Mutating a nanobody against a phage repressor domain protein

The target is a Flavobacterium protein containing a bacteriophage CI repressor helix-turn-helix domain.

Target sequence: MNDATSRFLDVYEYLKTKKIVKNSRDFANELNISTSLFTEISKKRTNAGMIPIQNLIKKYKDIDANWLLTGEGSMIKNSSIEININYKELAEARLEIISLKDEKIEWLNKELKKKKGL

Starting nanobody binder, numbered sequentially: QVQLVESGGGLVQTGDSLRLSCAASGRSFSDYGSGWFRQAPGKERELVAAINSDSGTTYYADFAKGRFTISRDNAKNMLYLRMSSLKPEDTAVYYCAASDFDDDDFKEEDFDYWGQGTQVTVSS

Here is the predicted structure of the unmutated complex.
């Protein structure tokens, strides 16, 4: 059984834990695949082919297709998006700090000129 | 996991009726495909009747149709097999079984949980 099939089954267990699907029959029906096919995949007698994987991604939009196929990243898309947002927010915060420091330097320079000009 | 315990077997006469019961503990029958199998001496174990987890759709082997009724009581977490018009050829050990994976094929190899069995003997 290949690694993508293992992650396919991990998605099933996750969805059951979150009570999004009730059982194996409910999951197979939601994916529009036969219950017999899902049983064969779950019993590790066959790999999840393109149709079950495609239907899973189409049905559950939060599942990251790249993770499912390659194992890279996280099962849930928003984790990757949140990381990118965090870097953008960090960069924006750093720019704001630089701006505030520039303002303080300018203010300090004006104070120094006042004391020297007398 | 689920633990299954059968009861209700015994010695009866041809033409009698008998109800087998299966109590489940740990998890609910509503989460499983479940059914009854039997094994007569010198024969392979065979499916008698099954019921899926959601819709209550039932399956019966040809020898059971019209004589046997499978049912499930989710509130009591019980599976039943009512057998009527019993014949000597119904003599067997009857097993309650359940599967984590519910499908309409009801293959014996897909049933993960089994009870110890209850003997039914039908005298001529």
């Amino acid at each position: 059984m290949n690694d993508a099939t293992s992650r396919f089954l991990d998605v099933y267990e996750y969805l059951k834990t979150k009570k999004i699907v009730k059982n194996s029959r409910d999951f197979a029906n939601e994916l529009n695949i036969s219950t017999s096919l899902f049983t064969e995949i779950s019993k590790k007698r066959t790999n999840a082919g393109m149709i079950p994987i495609q239907n899973l991604i189409k049905k559950y939009k939060d599942i990251d297709a790249n993770w499912l196929l390659t194992g890279e990243g996280s099962m849930i898309k928003n984790s990757s998006i949140e990381i990118n947002i965090n870097y953008k927010e960090l960069a924006e915060a750093r720019l704001e700090i630089i701006s505030l420091k520039d303002e303080k330097i300018e203010w300090l320079n004006k104070e120094l000129k006042k004391k020297k000009g007398l | 996991q689920v633990q299954l315990v059968e009861s209700g077997g015994g010695l009866v006469q041809t033409g009698d009726s008998l109800r087998l019961s299966c109590a489940a503990s740990g998890r609910s029958f509503s989460d499983y495909g479940s059914g009854w199998f039997r094994q007569a001496p010198g024969k392979e174990r065979e499916l008698v009747a099954a019921i899926n987890s959601d819709s209550g759709t039932t399956y019966y082997a040809d020898f059971a149709k019209g004589r046997f009724t499978i049912s499930r009581d989710n509130a009591k977490n019980m599976l039943y097999l009512r057998m009527s018009s019993l014949k000597p050829e119904d003599t067997a050990v009857y097993y309650c079984a359940a599967s984590d994976f519910d499908d309409d094929d009801f293959k014996e190899e897909d049933f993960d949980y089994w009870g110890q069995g209850t003997q039914v003997t039908v005298s001529s």

All structures and binding changes here are computed predictions, not measurements.

Problem 1. In the binder, S30 grazes target N23, F101 rests against target F38, T39, S42 and K43, and D104 forms a salt bridge with target R25. Are S30->R, F101->L and D104->E together likely to hurt the interaction?

Solution. Yes, they are predicted to hurt it. The mutant cannot be placed reliably on the target, so contacts offer no explanation. The starting design remains the incumbent, the best so far.

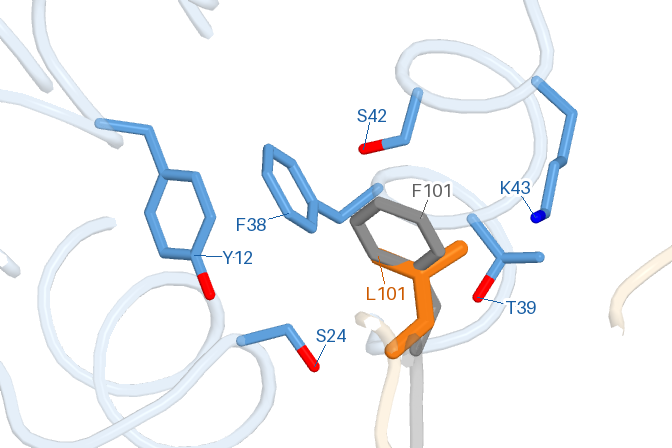
Binder F101->L beside target F38, T39, S42 and K43, with the old side chain gray, the new one orange and target residues blue. These views use one predicted model apiece and draw its polar contacts as dashes; the text goes by what most predictions agree on, which may be fewer bonds.

Problem 2. Binder S28 and T57 make no lasting target contact, while F101 lies on the patch just described. Should a mutant with S28->T, T57->S and F101->L bind worse than the incumbent?

Solution. No, it is predicted to bind better and becomes the incumbent. L101 covers the same patch, suggesting that an aromatic ring is unnecessary, though no mutation earns sole credit. Binder D102 gains packing against target R25 and D103 a hydrogen bond to target T35, while D105 loses one to target S36. The previous loss probably involves S30->R or D104->E.

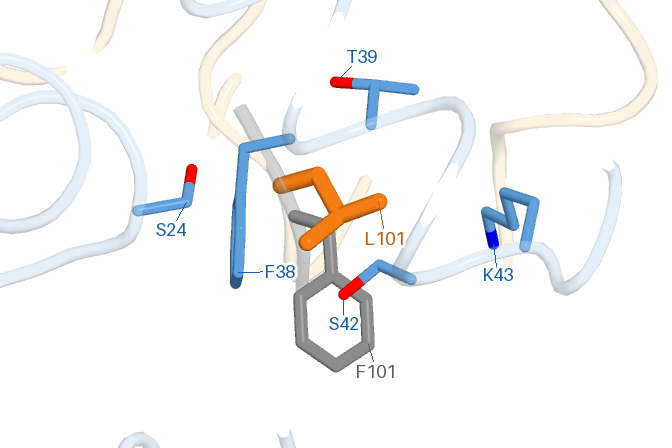
Binder F101->L near target F38, T39, S42 and K43, with the old binder overlaid on the new pose.

Problem 3. Binder N52 skims target R25, D102 pairs with that arginine and makes a backbone hydrogen bond to target S24, and D103 hydrogen-bonds to target T35, S36 and T39. Do N52->D, D102->V and D103->L weaken or strengthen the grip?

Solution. They strengthen the predicted grip and are kept. Binder D52 and D54 gain salt bridges to target R25. V102 retains the backbone bond and nestles against target N23 and R25, while L103 makes a backbone hydrogen bond to the latter. Pairing the arginine from CDR2 plausibly frees these CDR3 positions to be nonpolar.

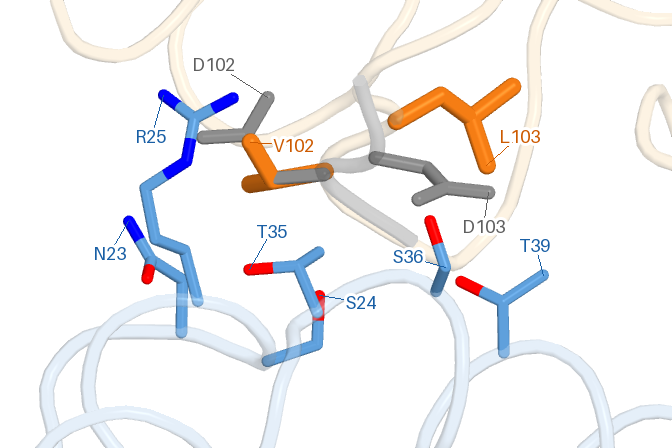
Binder D102->V and D103->L near target N23, S24, R25, T35, S36 and T39.

Problem 4. Binder L103 bonds through its backbone to target R25, and D112 pairs with target K43. Do L103->E and D112->E affect binding at all?

Solution. Yes, predicted binding weakens greatly, and the incumbent stays. No dependable pose emerges. Added charge at 103 or an overlong acid at 112 could be responsible.

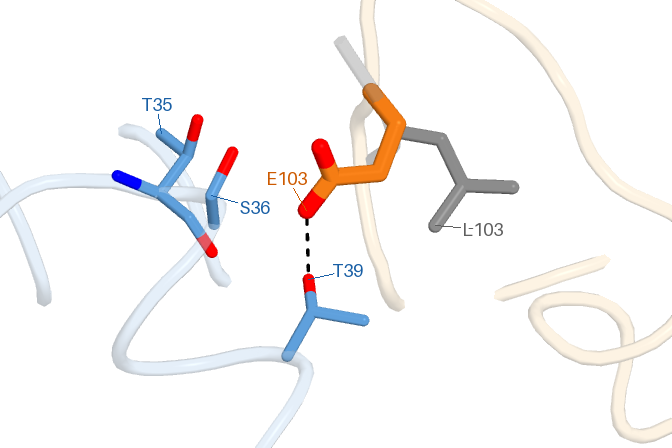
Binder L103->E near target T35, S36 and T39.

Problem 5. Binder S99 only brushes target K43. Is S99->D likely to hurt the interaction?

Solution. No, it is predicted to help and is carried forward. D99 forms a salt bridge with target K43, joining binder D112. This charge pairing apparently outweighs the loss of binder L103's backbone bond to target R25.

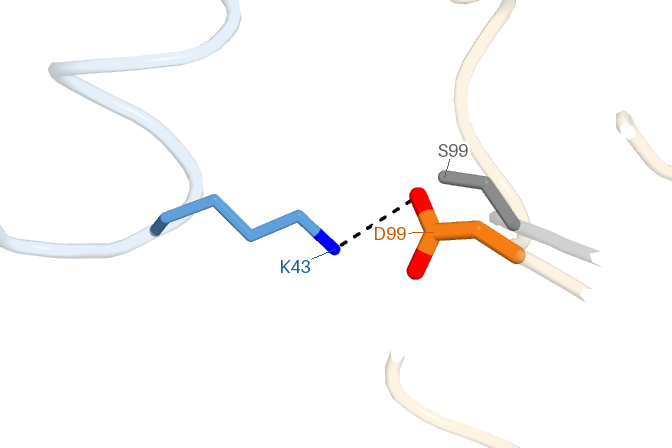
Binder S99->D beside target K43.

Problem 6. Binder L101 sits against target S24, T39 and S42, V102 lies against target N23 and R25, and L103 grazes target R25 and T39. Should a mutant with L101->T, V102->F and L103->W bind worse?

Solution. Yes, far worse in the prediction, so it is dropped. Its placement is uncertain. Threonine may supply too little nonpolar surface, or the aromatic rings may crowd the loop.

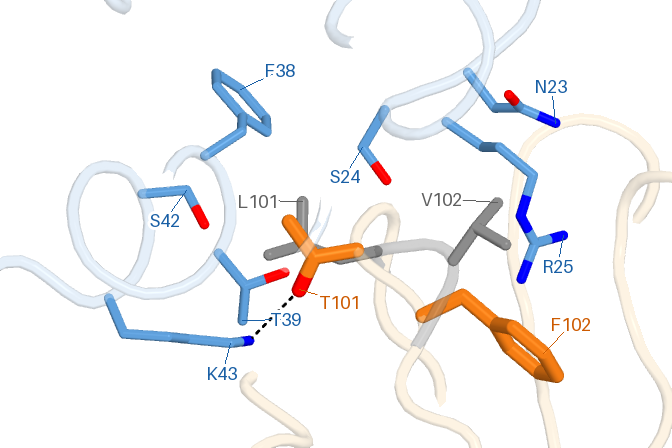
Binder L101->T and V102->F near target N23, R25, T39 and S42.

Problem 7. Binder D110 pairs with target R45, touches target T39 and makes a backbone bond to target K43, but lies near the target's negative E40. Does D110->Y weaken or strengthen the grip?

Solution. It weakens the modelled grip, so D110 stays. Y110 keeps the contacts with target T39 and K43 and adds packing and a hydrogen bond with target E40. However, target R45 loses both the salt bridge and its backbone hydrogen bond with binder E109. Engaging that arginine seems to matter more than relieving the repulsion.

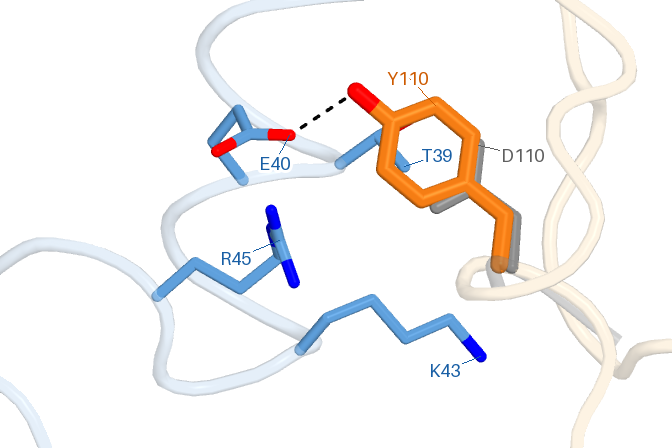
Binder D110->Y among target T39, E40, K43 and R45.

Problem 8. Binder T28 has no stable target contact, L101 meets target S24, T39 and S42, and V102 meets target N23 and R25. Do T28->S, L101->V and V102->D change binding?

Solution. Yes, computed binding falls sharply, and the incumbent stands. Without a trustworthy pose, lost nonpolar packing at 101 or 102 is only a plausible cause.

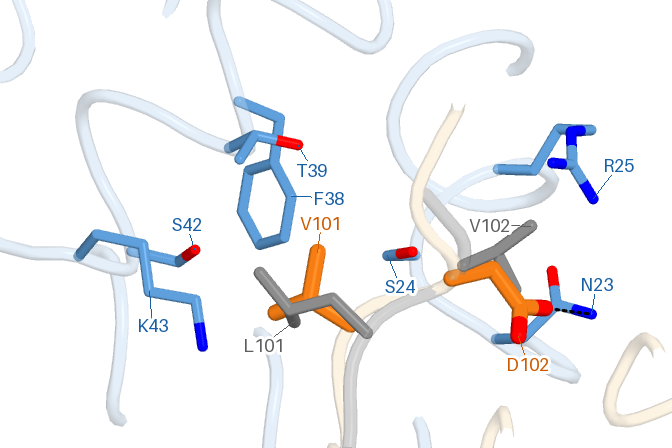
Binder L101->V and V102->D near target N23, R25, T39 and S42.

Problem 9. Binder L101 and V102 hold those same contacts, and L103 lightly touches target R25 and T39. Are L101->G, V102->D and L103->D likely to hurt the interaction?

Solution. Yes, they are predicted to hurt it badly and are discarded. No clear binding arrangement appears. Glycine may loosen the loop, and stripping its nonpolar side chains may cost packing.

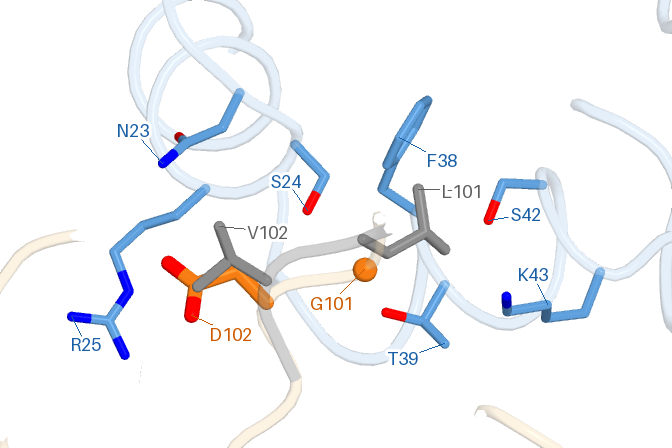
Binder L101->G and V102->D near target N23, R25, T39 and S42.

Problem 10. Binder D104 pairs with target R25 and touches target T35, while E109 and D110 engage target R45. Should a mutant with D104->A, E109->D and D110->I bind worse than the incumbent?

Solution. Yes, it is expected to bind much worse and is set aside. The pose is unresolved, but neither alanine nor isoleucine can form a salt bridge, which likely contributes.

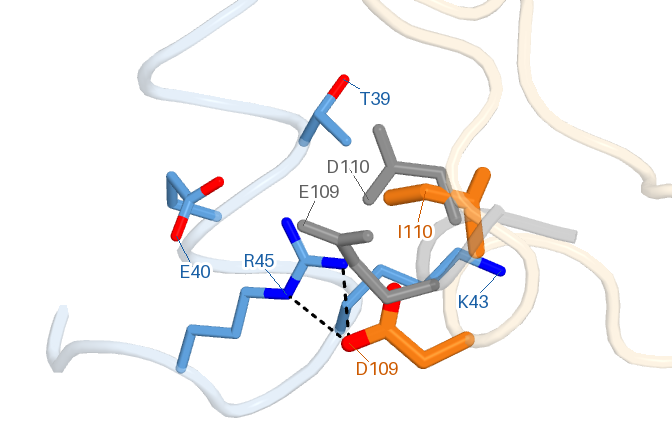
Binder E109->D and D110->I near target T39, E40, K43 and R45.

Problem 11. Binder Y32 and S34, in CDR1, make no persistent target contact. Do Y32->L and S34->T weaken or strengthen the grip?

Solution. They strengthen the computed grip, giving a new incumbent. Neither new residue steadily touches the target, although binder D54 now presses against target R25. The contacts do not really explain the gain, which may reflect altered loop support.

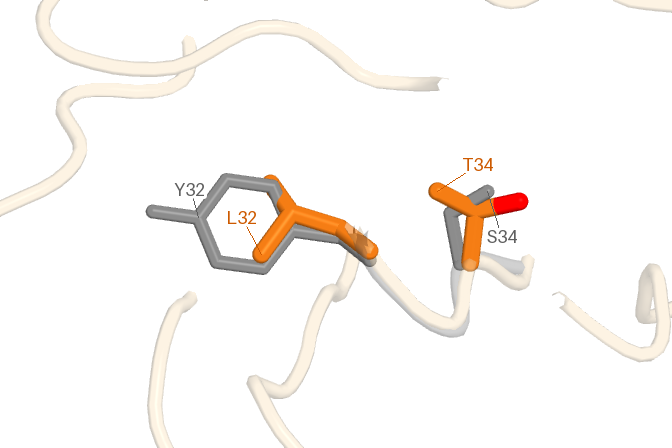
Binder Y32->L and S34->T, with no target residue close enough to draw.

Problem 12. Binder D52 pairs with target R25, S55 skims that arginine, and L101 lies against target S24, T39, S42 and K43. Do D52->N, S55->D and L101->V do anything to binding?

Solution. Yes, they greatly weaken predicted binding and are rejected. No reliable pose results. Asparagine gives up the charge at 52 and valine has less reach than leucine, so either could contribute, as could the new acid at 55.

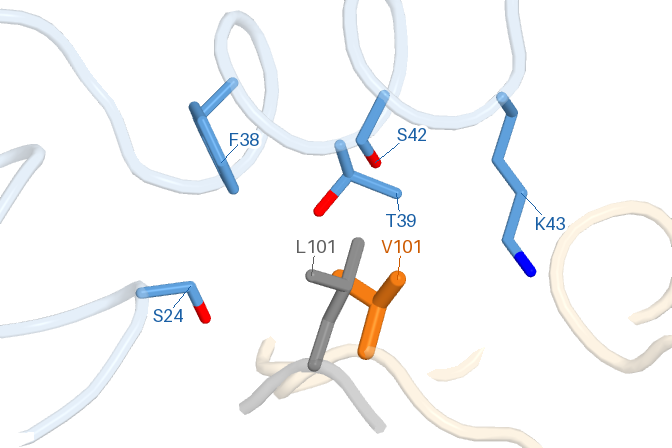
Binder L101->V near target S24, F38, T39, S42 and K43.

Problem 13. Binder V102 rests on target N23 and R25, while L103 brushes target R25 and T39. Are V102->D and L103->N likely to hurt the interaction?

Solution. Yes, the predicted damage is large, and the incumbent holds. N103 touches target T35 and hydrogen-bonds to target T39, and binder D105 bonds to target S36. However, D102 keeps only the backbone bond to target S24, and binder D104 leaves target T35. The added hydrogen bonds apparently cannot replace the lost packing.

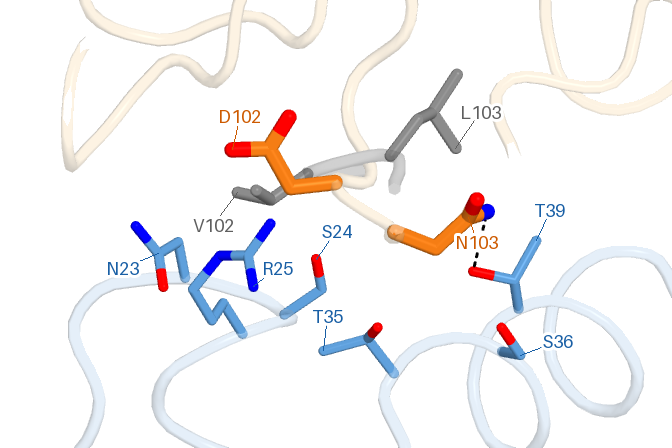
Binder V102->D and L103->N near target N23, S24, R25, T35 and T39.

Problem 14. Binder D112 forms a salt bridge with target K43. Should the D112->Y mutant bind worse than the incumbent?

Solution. Yes, it is predicted to bind far worse, so D112 stays. The mutant has no convincing pose. This lone mutation suggests that the position needs its charge, its small size or both, even with binder D99 present.

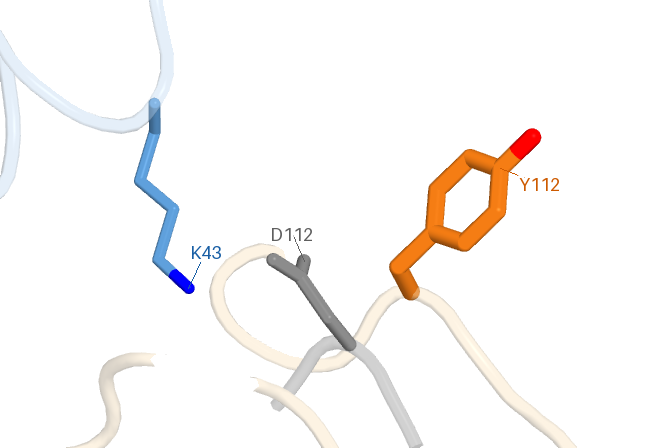
Binder D112->Y beside target K43.

Problem 15. Binder L101 contacts target S24, T39, S42 and K43, and V102 lies on target N23 and R25. Do L101->E and V102->S weaken or strengthen the grip?

Solution. They weaken the predicted grip severely and are not kept. E101 hydrogen-bonds to target Y12 and S24 and pairs with target K16, close to the target's negative E13. S102 retains target S24 and R25 but loses N23. Abandoning most of leucine's patch, repulsion and reduced packing at 102 may all contribute.

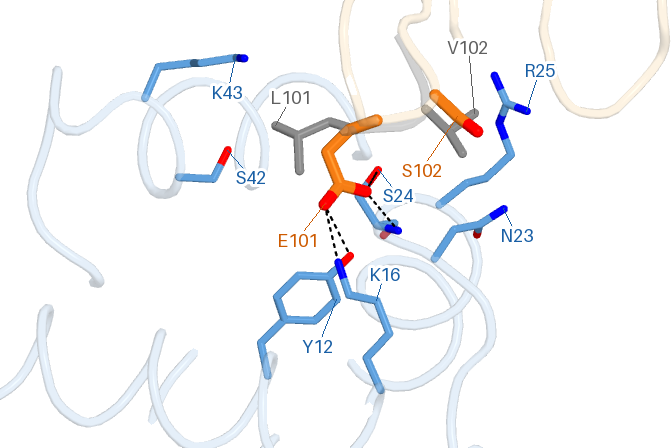
Binder L101->E and V102->S near target Y12, K16, N23, S24 and R25.

The best design is the mutant from Problem 11, predicted to bind far better than the start and with a confidently modelled interface. It carries S28->T, Y32->L, S34->T, N52->D, T57->S, S99->D, F101->L, D102->V and D103->L.

Final sequence: QVQLVESGGGLVQTGDSLRLSCAASGRTFSDLGTGWFRQAPGKERELVAAIDSDSGSTYYADFAKGRFTISRDNAKNMLYLRMSSLKPEDTAVYYCAADDLVLDDFKEEDFDYWGQGTQVTVSS

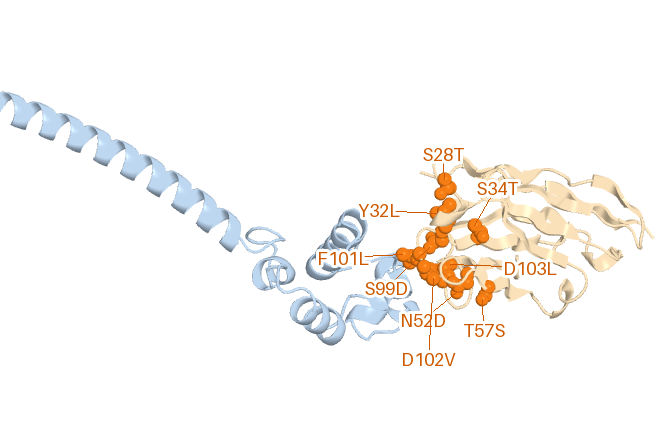
The final complex, with the target pale blue, the binder pale orange and side chains that differ from the start as orange spheres.

Against this target, the predictions favor a nonpolar center surrounded by acids. In the center, binder L101 covers target S24, T39, S42 and K43, and V102 covers target N23 and R25. Around them, binder D52, D54 and D104 pair with target R25, D54 also with target K22, D99 and D112 with target K43, and D110 with target R45. Binder K107 complements target E40.

The predictions disfavor trading the aspartate at binder 110 or 112 for tyrosine. They also favor keeping medium-sized aliphatic side chains at 101 to 103 over acidic, polar or bulky aromatic ones, and avoiding anything shorter than leucine at 101, although that evidence comes entirely from combined mutations.